# Side-chain changes in a minibinder against a bacteriocin immunity protein

The target is a bacteriocin immunity protein from Companilactobacillus: MKLNDNTEAKRILSELYTDINKAKDLDKEDYAKDFVLKTYNLLNKNYSFQYLFGRLRDDRKVQDVLTKLTNGTEYKESIDQFAHNVGYAIN

The starting design is a helical minibinder of 88 residues: SSLMSRVLKEILKIYKKSPKKGVKLLKKASEKFEEYGVDVNEELSTLMKEPSEDNAALLAGLMKSEYDDEKDEMPDLAKELEEILKNN

Co-folded model of the target and the binder:
Amino acid sequence: MKLNDNTEAKRILSELYTDINKAKDLDKEDYAKDFVLKTYNLLNKNYSFQYLFGRLRDDRKVQDVLTKLTNGTEYKESIDQFAHNVGYAIN
Amino acid sequence: SSLMSRVLKEILKIYKKSPKKGVKLLKKASEKFEEYGVDVNEELSTLMKEPSEDNAALLAGLMKSEYDDEKDEMPDLAKELEEILKNN
């Protein structure tokens, strides 16, 4: 059990934001970037990882961006792992 | 676009031309966010330790996202950041 997994969750989301921002010319990149940043900020708001990363996993526009991203498969796997994690996103 | 978005975009333009100036502005902006209870100190520290356009963009993006979520509770913040920008 990793109550302090916020560090790893923040790392994954910040890397995802940066990679989307660098990729340029992705359809819906602004939408995906905003979604990722909102998820990042909600990590400090006592929401479960299942809820926060489940939203990312289930959003079709985010998934379309991840499909086009070079490291997208790794991000999909990481998001899925956090979406099944029963831990809390607390500081 | 909103005043906050325009101010933060201008700060990032300044960062690109002069990272030292951009970091100073982002630090001042972070201090104003903290006055309203919004803590971005970890991300500011990362930028200061590892300066890059990517880290500056992340910090500014998080500021905008927090502002957009709670702007009614921070009614003067965008103007305060604009004043910081004008005075530098």

The site lies on the target's helices. Target residues Y17, L37 and Y40 offer a largely nonpolar surface, with the polar S14, T18 and N41 beside them and the lysines K10, K22, K38 and K45 around them.

In the starting design, helix 4 of the binder lays L58 against target S14 and Y17, and L62 against target L37 and Y40. Binder S65, E66 and the backbone of L62 meet target N41, while binder D54 and E70 form salt bridges with target K22 and K45, respectively. From binder helix 3, E42 pairs with target K10 and E43 hydrogen-bonds to target Y40.

All structures and binding outcomes here come from a structure prediction model, and none is measured. Each design is built on and compared with the reference, the best design up to that point.

## G61F

With G61F, the binder is predicted to bind far worse than the starting design. Binder G61, in helix 4, only grazes target L37, and with phenylalanine there the model cannot place the binder reliably. Glycine has no side chain and lets helices approach closely, so a ring probably wedges them apart. G61 stays.

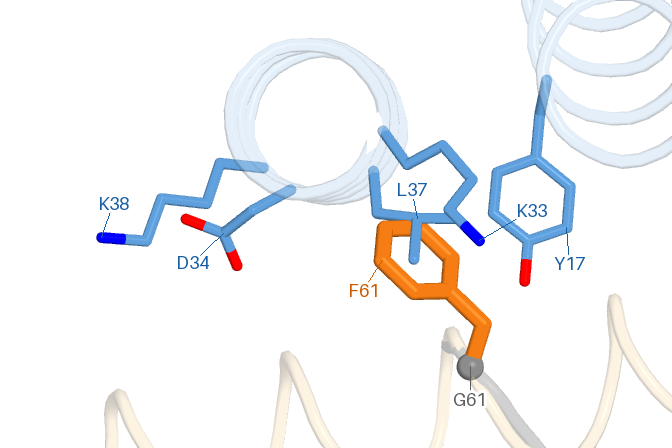
G61F laid onto the earlier design's pose, with the old residue in gray, the new side chain in orange, and target Y17, K33, D34, L37 and K38 in blue. Only one of the repeated predictions is pictured each time, with dashes for its possible hydrogen bonds; the discussion ignores those that don't recur across predictions.

## Y15F

Y15F is expected to enhance affinity, and this design becomes the reference. The change removes a hydroxyl from an aromatic ring in binder helix 1. Neither residue keeps a steady contact with the target, so the contacts do not explain the gain.

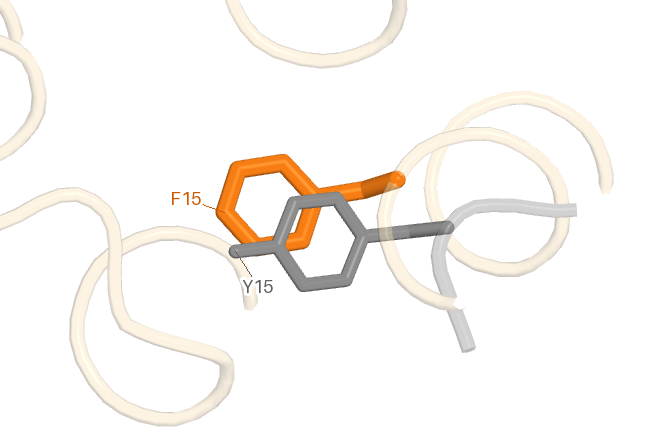
Y15F on the binder, with no target residue near enough to draw.

## L58M

The L58M design is much less likely to bind, by the model. Binder L58 rests on target S14 and Y17, whereas the methionine version has no dependable bound arrangement. Both side chains are hydrophobic, which suggests that shape matters here: a slender, flexible chain may fill the space less well than branched leucine. The change is dropped.

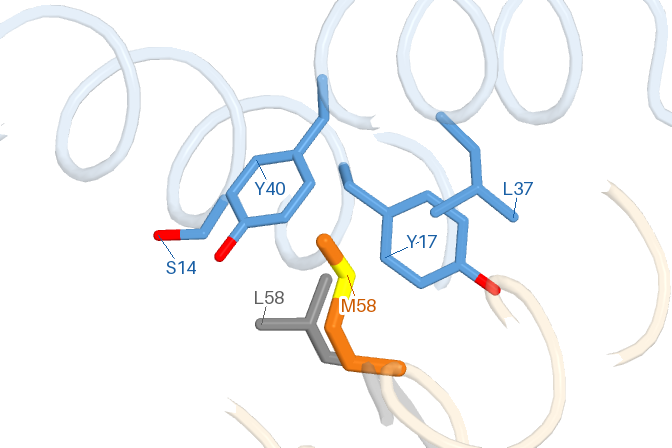
L58M beside target S14, Y17, L37 and Y40.

## E42W

E42W gives a design that is inferior by the score, and the reference stands. The glutamate in binder helix 3 forms a salt bridge with target K10. Tryptophan still lies against that lysine but has no charge, and its packing seems a poor substitute for the ion pair.

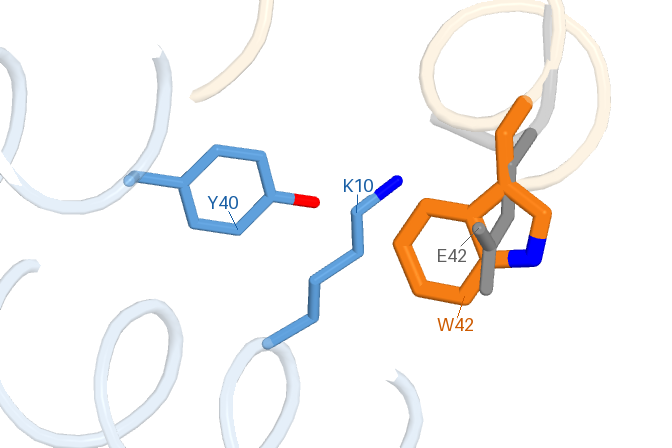
E42W with target K10 and Y40.

## E66L/E70P

Together, E66L/E70P are expected to reduce affinity sharply. In the reference, binder E66 pairs with target K45 and binder E70 just brushes it; after the changes, no convincing complex forms. Helix 4 loses negative charge near the lysine and gains a proline, which tends to disrupt helices. Either could be responsible, and neither change is kept.

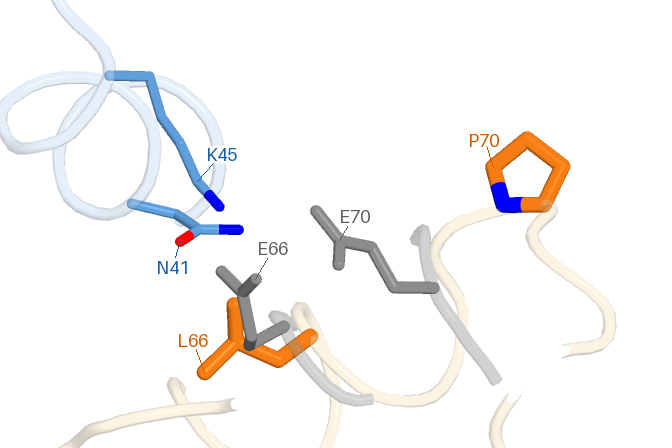
E66L/E70P near target N41 and K45.

## E34K/L58F

The E34K/L58F design is predicted to bind better, and both changes enter the reference. Binder F58 keeps leucine's contacts with target S14 and Y17 and extends to target L37 and Y40. Farther along helix 4, binder S65 now meets target L37, and binder E66 meets target N41.

Binder position 34, in helix 2, has no lasting target contact with either charge. A flat, nonpolar ring covering more of the hydrophobic patch is thus the likelier cause, although this design does not separate the changes.

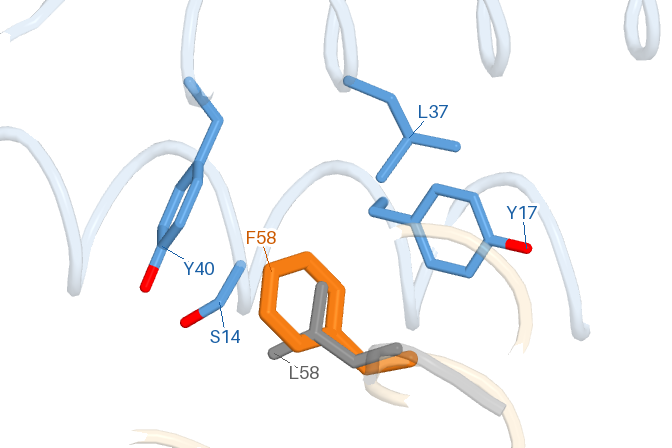
L58F among target S14, Y17, L37 and Y40.

## D54Q/F58K

By the model, D54Q/F58K makes binding far less likely. Binder D54 lies against target T18 and forms a salt bridge with target K22, while binder F58 spans the hydrophobic patch. The new design cannot be positioned with confidence. It gives up an acid and puts a charge where a nonpolar ring sat, both plausible costs. The reference is unchanged.

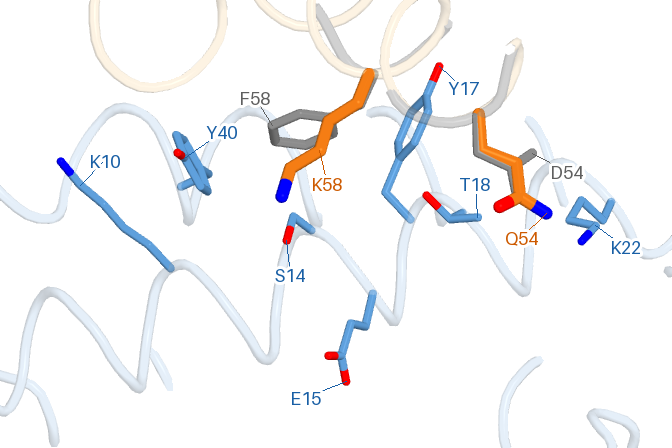
D54Q/F58K laid onto the earlier design's pose, with target residues including S14, Y17, T18, K22 and Y40.

## E42D/D69E

E42D/D69E leaves predicted binding about the same and is not carried forward. Binder position 42 still pairs with target K10, and position 69, in helix 4, still pairs with target K38. One acid shortens and the other lengthens, and the flexible lysines can presumably adjust to both. Charge appears to count for more than reach here.

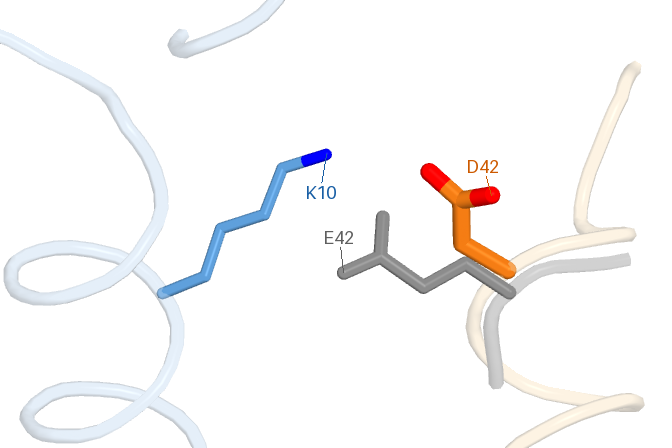
E42D next to target K10.

## D54Y/E66Y

The binder carrying D54Y/E66Y is predicted to bind worse and is set aside. Binder Y54 touches target T18 and K22, as the aspartate does, but cannot form its salt bridge. Binder Y66 leans on target N41, like the glutamate it replaces. The lost ion pair is a reasonable suspect, though a cost at position 66 cannot be excluded.

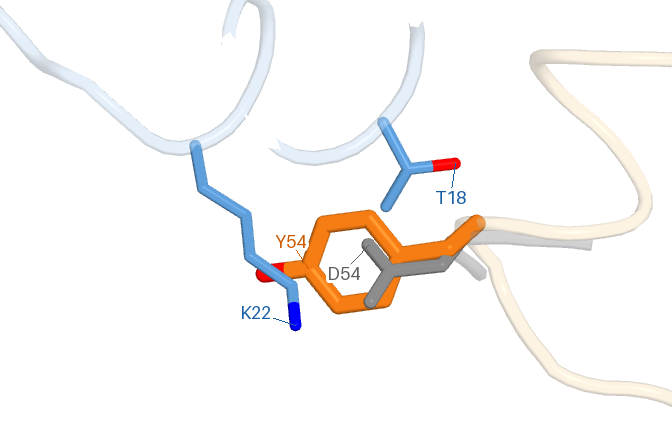
D54Y with target T18 and K22.

## K34D

K34D is about level with the reference by the score, so K34 remains. Neither side chain on binder helix 2 engages the target steadily. This indifference to charge supports the inference that L58F supplies the gain in E34K/L58F.

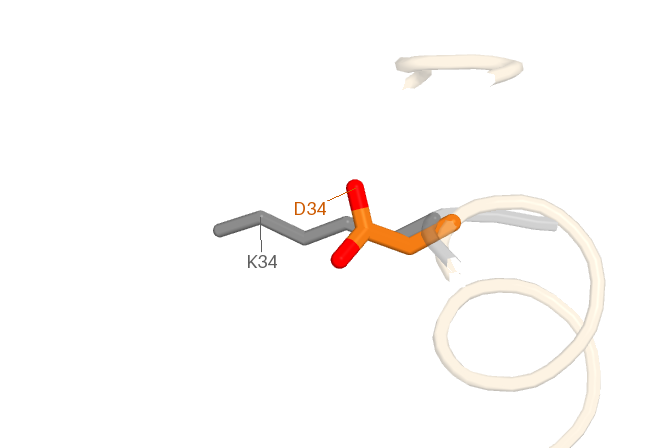
K34D on the binder, with no target residue within drawing range.

## F58W

A large loss of affinity is expected from F58W, which is not adopted. Binder F58 fits against target S14, Y17, L37 and Y40, but with tryptophan the model finds no trustworthy placement. Being aromatic is evidently not enough, and the larger fused ring may be too bulky for the space.

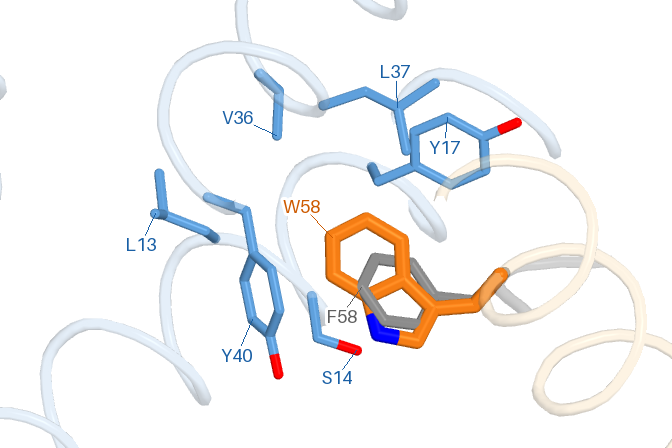
F58W among target L13, S14, Y17, V36, L37 and Y40.

## E43M/D54N

E43M/D54N is far inferior by the score. In the reference, binder E43 rests on target Y40 and hydrogen-bonds to it, and binder D54 pairs with target K22. With both replaced, the binding mode is uncertain. Methionine is a poor hydrogen-bond partner, and asparagine keeps aspartate's size without its charge, so either change could contribute. Both acids are retained.

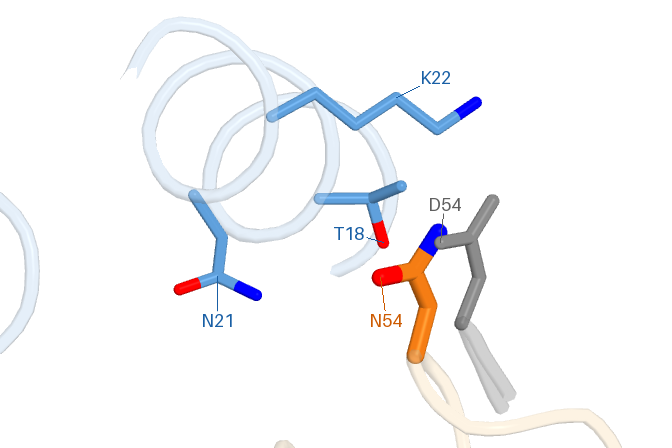
D54N near target T18, N21 and K22.

## F58Y

With F58Y, the design is predicted to bind much worse. Tyrosine adds only a hydroxyl to the binder ring that covers target S14, Y17, L37 and Y40, yet the model no longer settles on a complex. The hydroxyl may lack room, or be buried without a hydrogen-bond partner. F58 stays in the reference.

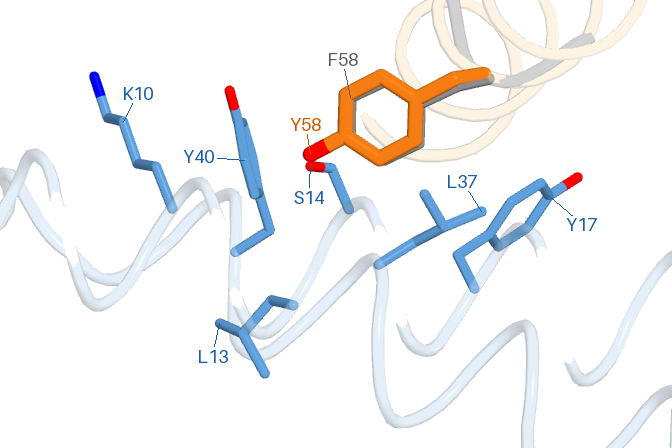
F58Y laid onto the earlier design's pose, with target K10, L13, S14, Y17, L37 and Y40.

## L62Y

L62Y is expected to reduce affinity greatly and is discarded. Binder L62, in helix 4, sits against target L37 and Y40. Tyrosine keeps the contact with target Y40 but exchanges L37 for N41, and binder E66 loses its own contact with that asparagine. The longer, more polar side chain seems unable to nestle into the nonpolar spot that leucine fills.

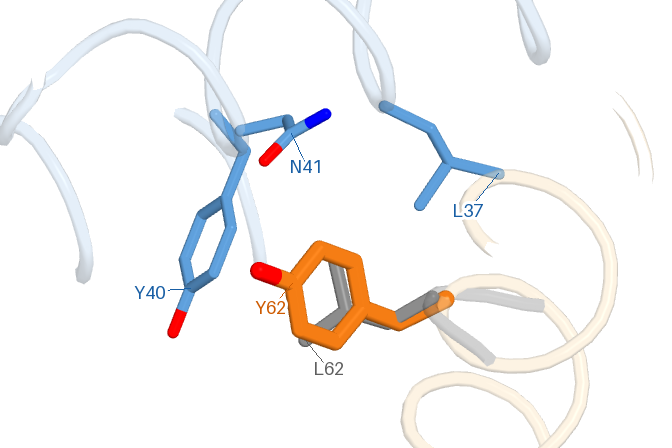
L62Y beside target L37, Y40 and N41.

## V40Y

The V40Y design is more likely to bind, by the model, and becomes the reference. Binder V40, in a loop, has no consistent contact with the target. The new binder Y40, distinct from the target's own Y40, hydrogen-bonds to target N41, so its length and hydroxyl probably help.

Helix 4 adjusts too. The backbone of binder L62 gains a hydrogen bond to target N41, and binder E66 and E70 gain salt bridges with target K45. Binder E66 no longer rests on target N41, and binder D54 loses its packing against target K22 while keeping the salt bridge.

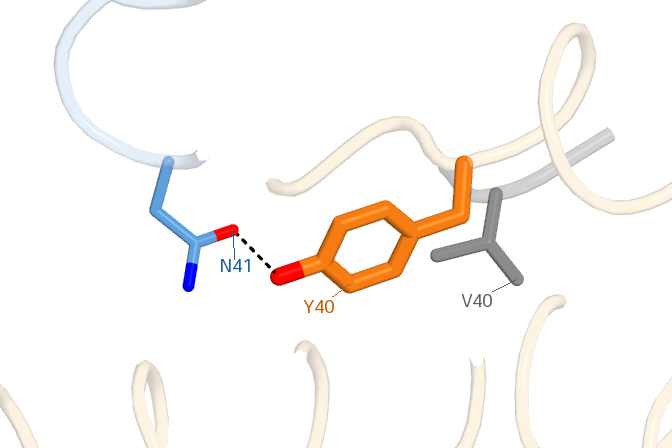
V40Y on the binder, with target N41.

## S65Q

S65Q has little effect on expected affinity, and serine is kept. Binder S65, in helix 4, only skims target D34, L37, K38 and N41, whereas glutamine makes fuller contact with D34, L37 and K38. The cost of holding a longer polar side chain in place may offset the added packing.

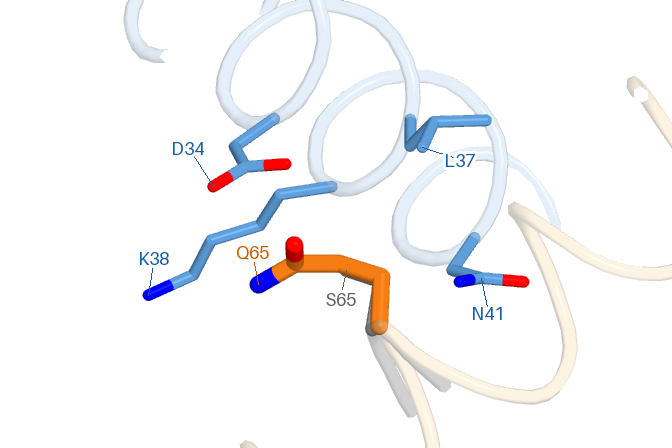
S65Q with target D34, L37, K38 and N41.

## E66I

The E66I design is predicted to bind about as well as the reference, which stands. Binder position 66 trades a salt bridge with target K45 for packing against target N41. This ion pair appears dispensable, perhaps because the new contact compensates or because binder E70 can also serve that lysine.

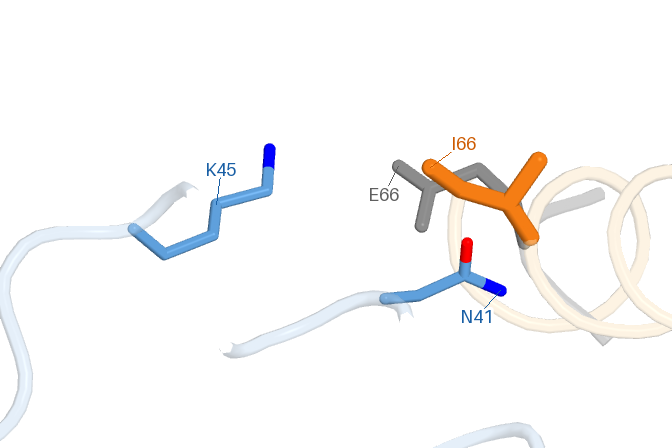
E66I near target N41 and K45.

## D54E/L62F

By the score, D54E/L62F is greatly inferior. In the reference, binder D54 meets target T18 and K22, and binder L62 lies on target L37 and Y40 with its backbone hydrogen-bonded to N41. Enlarging both leaves no reliable model of the complex. Given the L62Y result, the ring may fit poorly, but the longer acid could also matter. Neither change is kept.

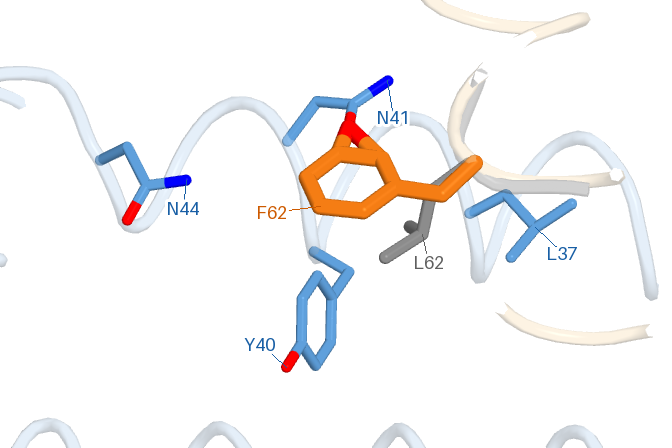
L62F with target L37, Y40, N41 and N44.

## L62P

L62P leaves the binder far less likely to bind, by the model, so leucine remains. Like leucine, binder P62 touches target L37 and Y40 and makes the backbone hydrogen bond to target N41, so the contacts do not account for the loss. Proline lacks the backbone NH that helices use for hydrogen bonding and may strain helix 4.

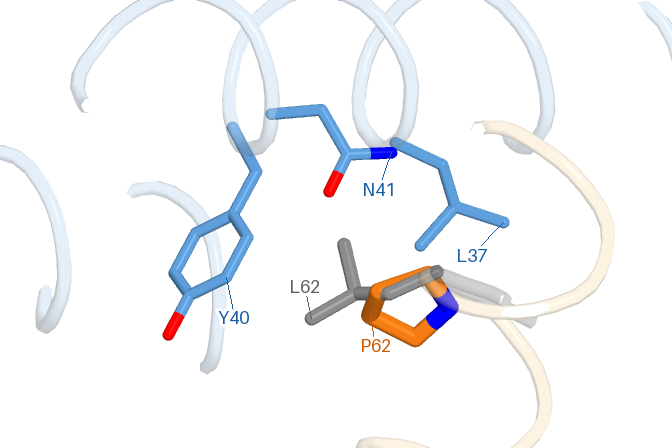
L62P beside target L37, Y40 and N41.

## Y15F/E34K/V40Y/L58F

The best design of the series carries Y15F/E34K/V40Y/L58F: SSLMSRVLKEILKIFKKSPKKGVKLLKKASEKFKEYGVDYNEELSTLMKEPSEDNAAFLAGLMKSEYDDEKDEMPDLAKELEEILKNN

It is predicted to bind far better than the starting design, and the model is confident of its interface.

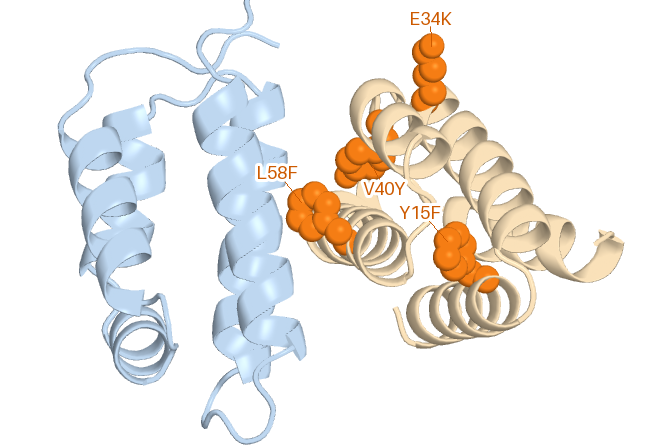
The whole final complex, with the target in pale blue, the binder in pale orange, and side chains that differ from the start as orange spheres.

## What this target wants from a binder

The predictions favor a closely fitted hydrophobic center on binder helix 4. Phenylalanine at position 58 covers target S14, Y17, L37 and Y40, leucine at 62 lies on target L37 and Y40, and glycine at 61 appears to allow a close approach. Beside this center, they favor a tyrosine at binder position 40 that hydrogen-bonds to target N41.

Around it, the predictions favor acids facing the target's lysines: glutamate or aspartate at binder position 42 for target K10, and probably aspartate at 54 for target K22. Binder E43, on target Y40, also seems worth keeping, although positions 43 and 54 are changed only alongside others. Binder positions 34, 65 and 66 are more tolerant, and phenylalanine is preferred to tyrosine at 15 for reasons the contacts do not show.

By the model, the changes to avoid are methionine, tryptophan or tyrosine at binder position 58, a bulky ring at 61 or 62, proline within helix 4, and loss of the negative charge facing target K10 or, less certainly, K22.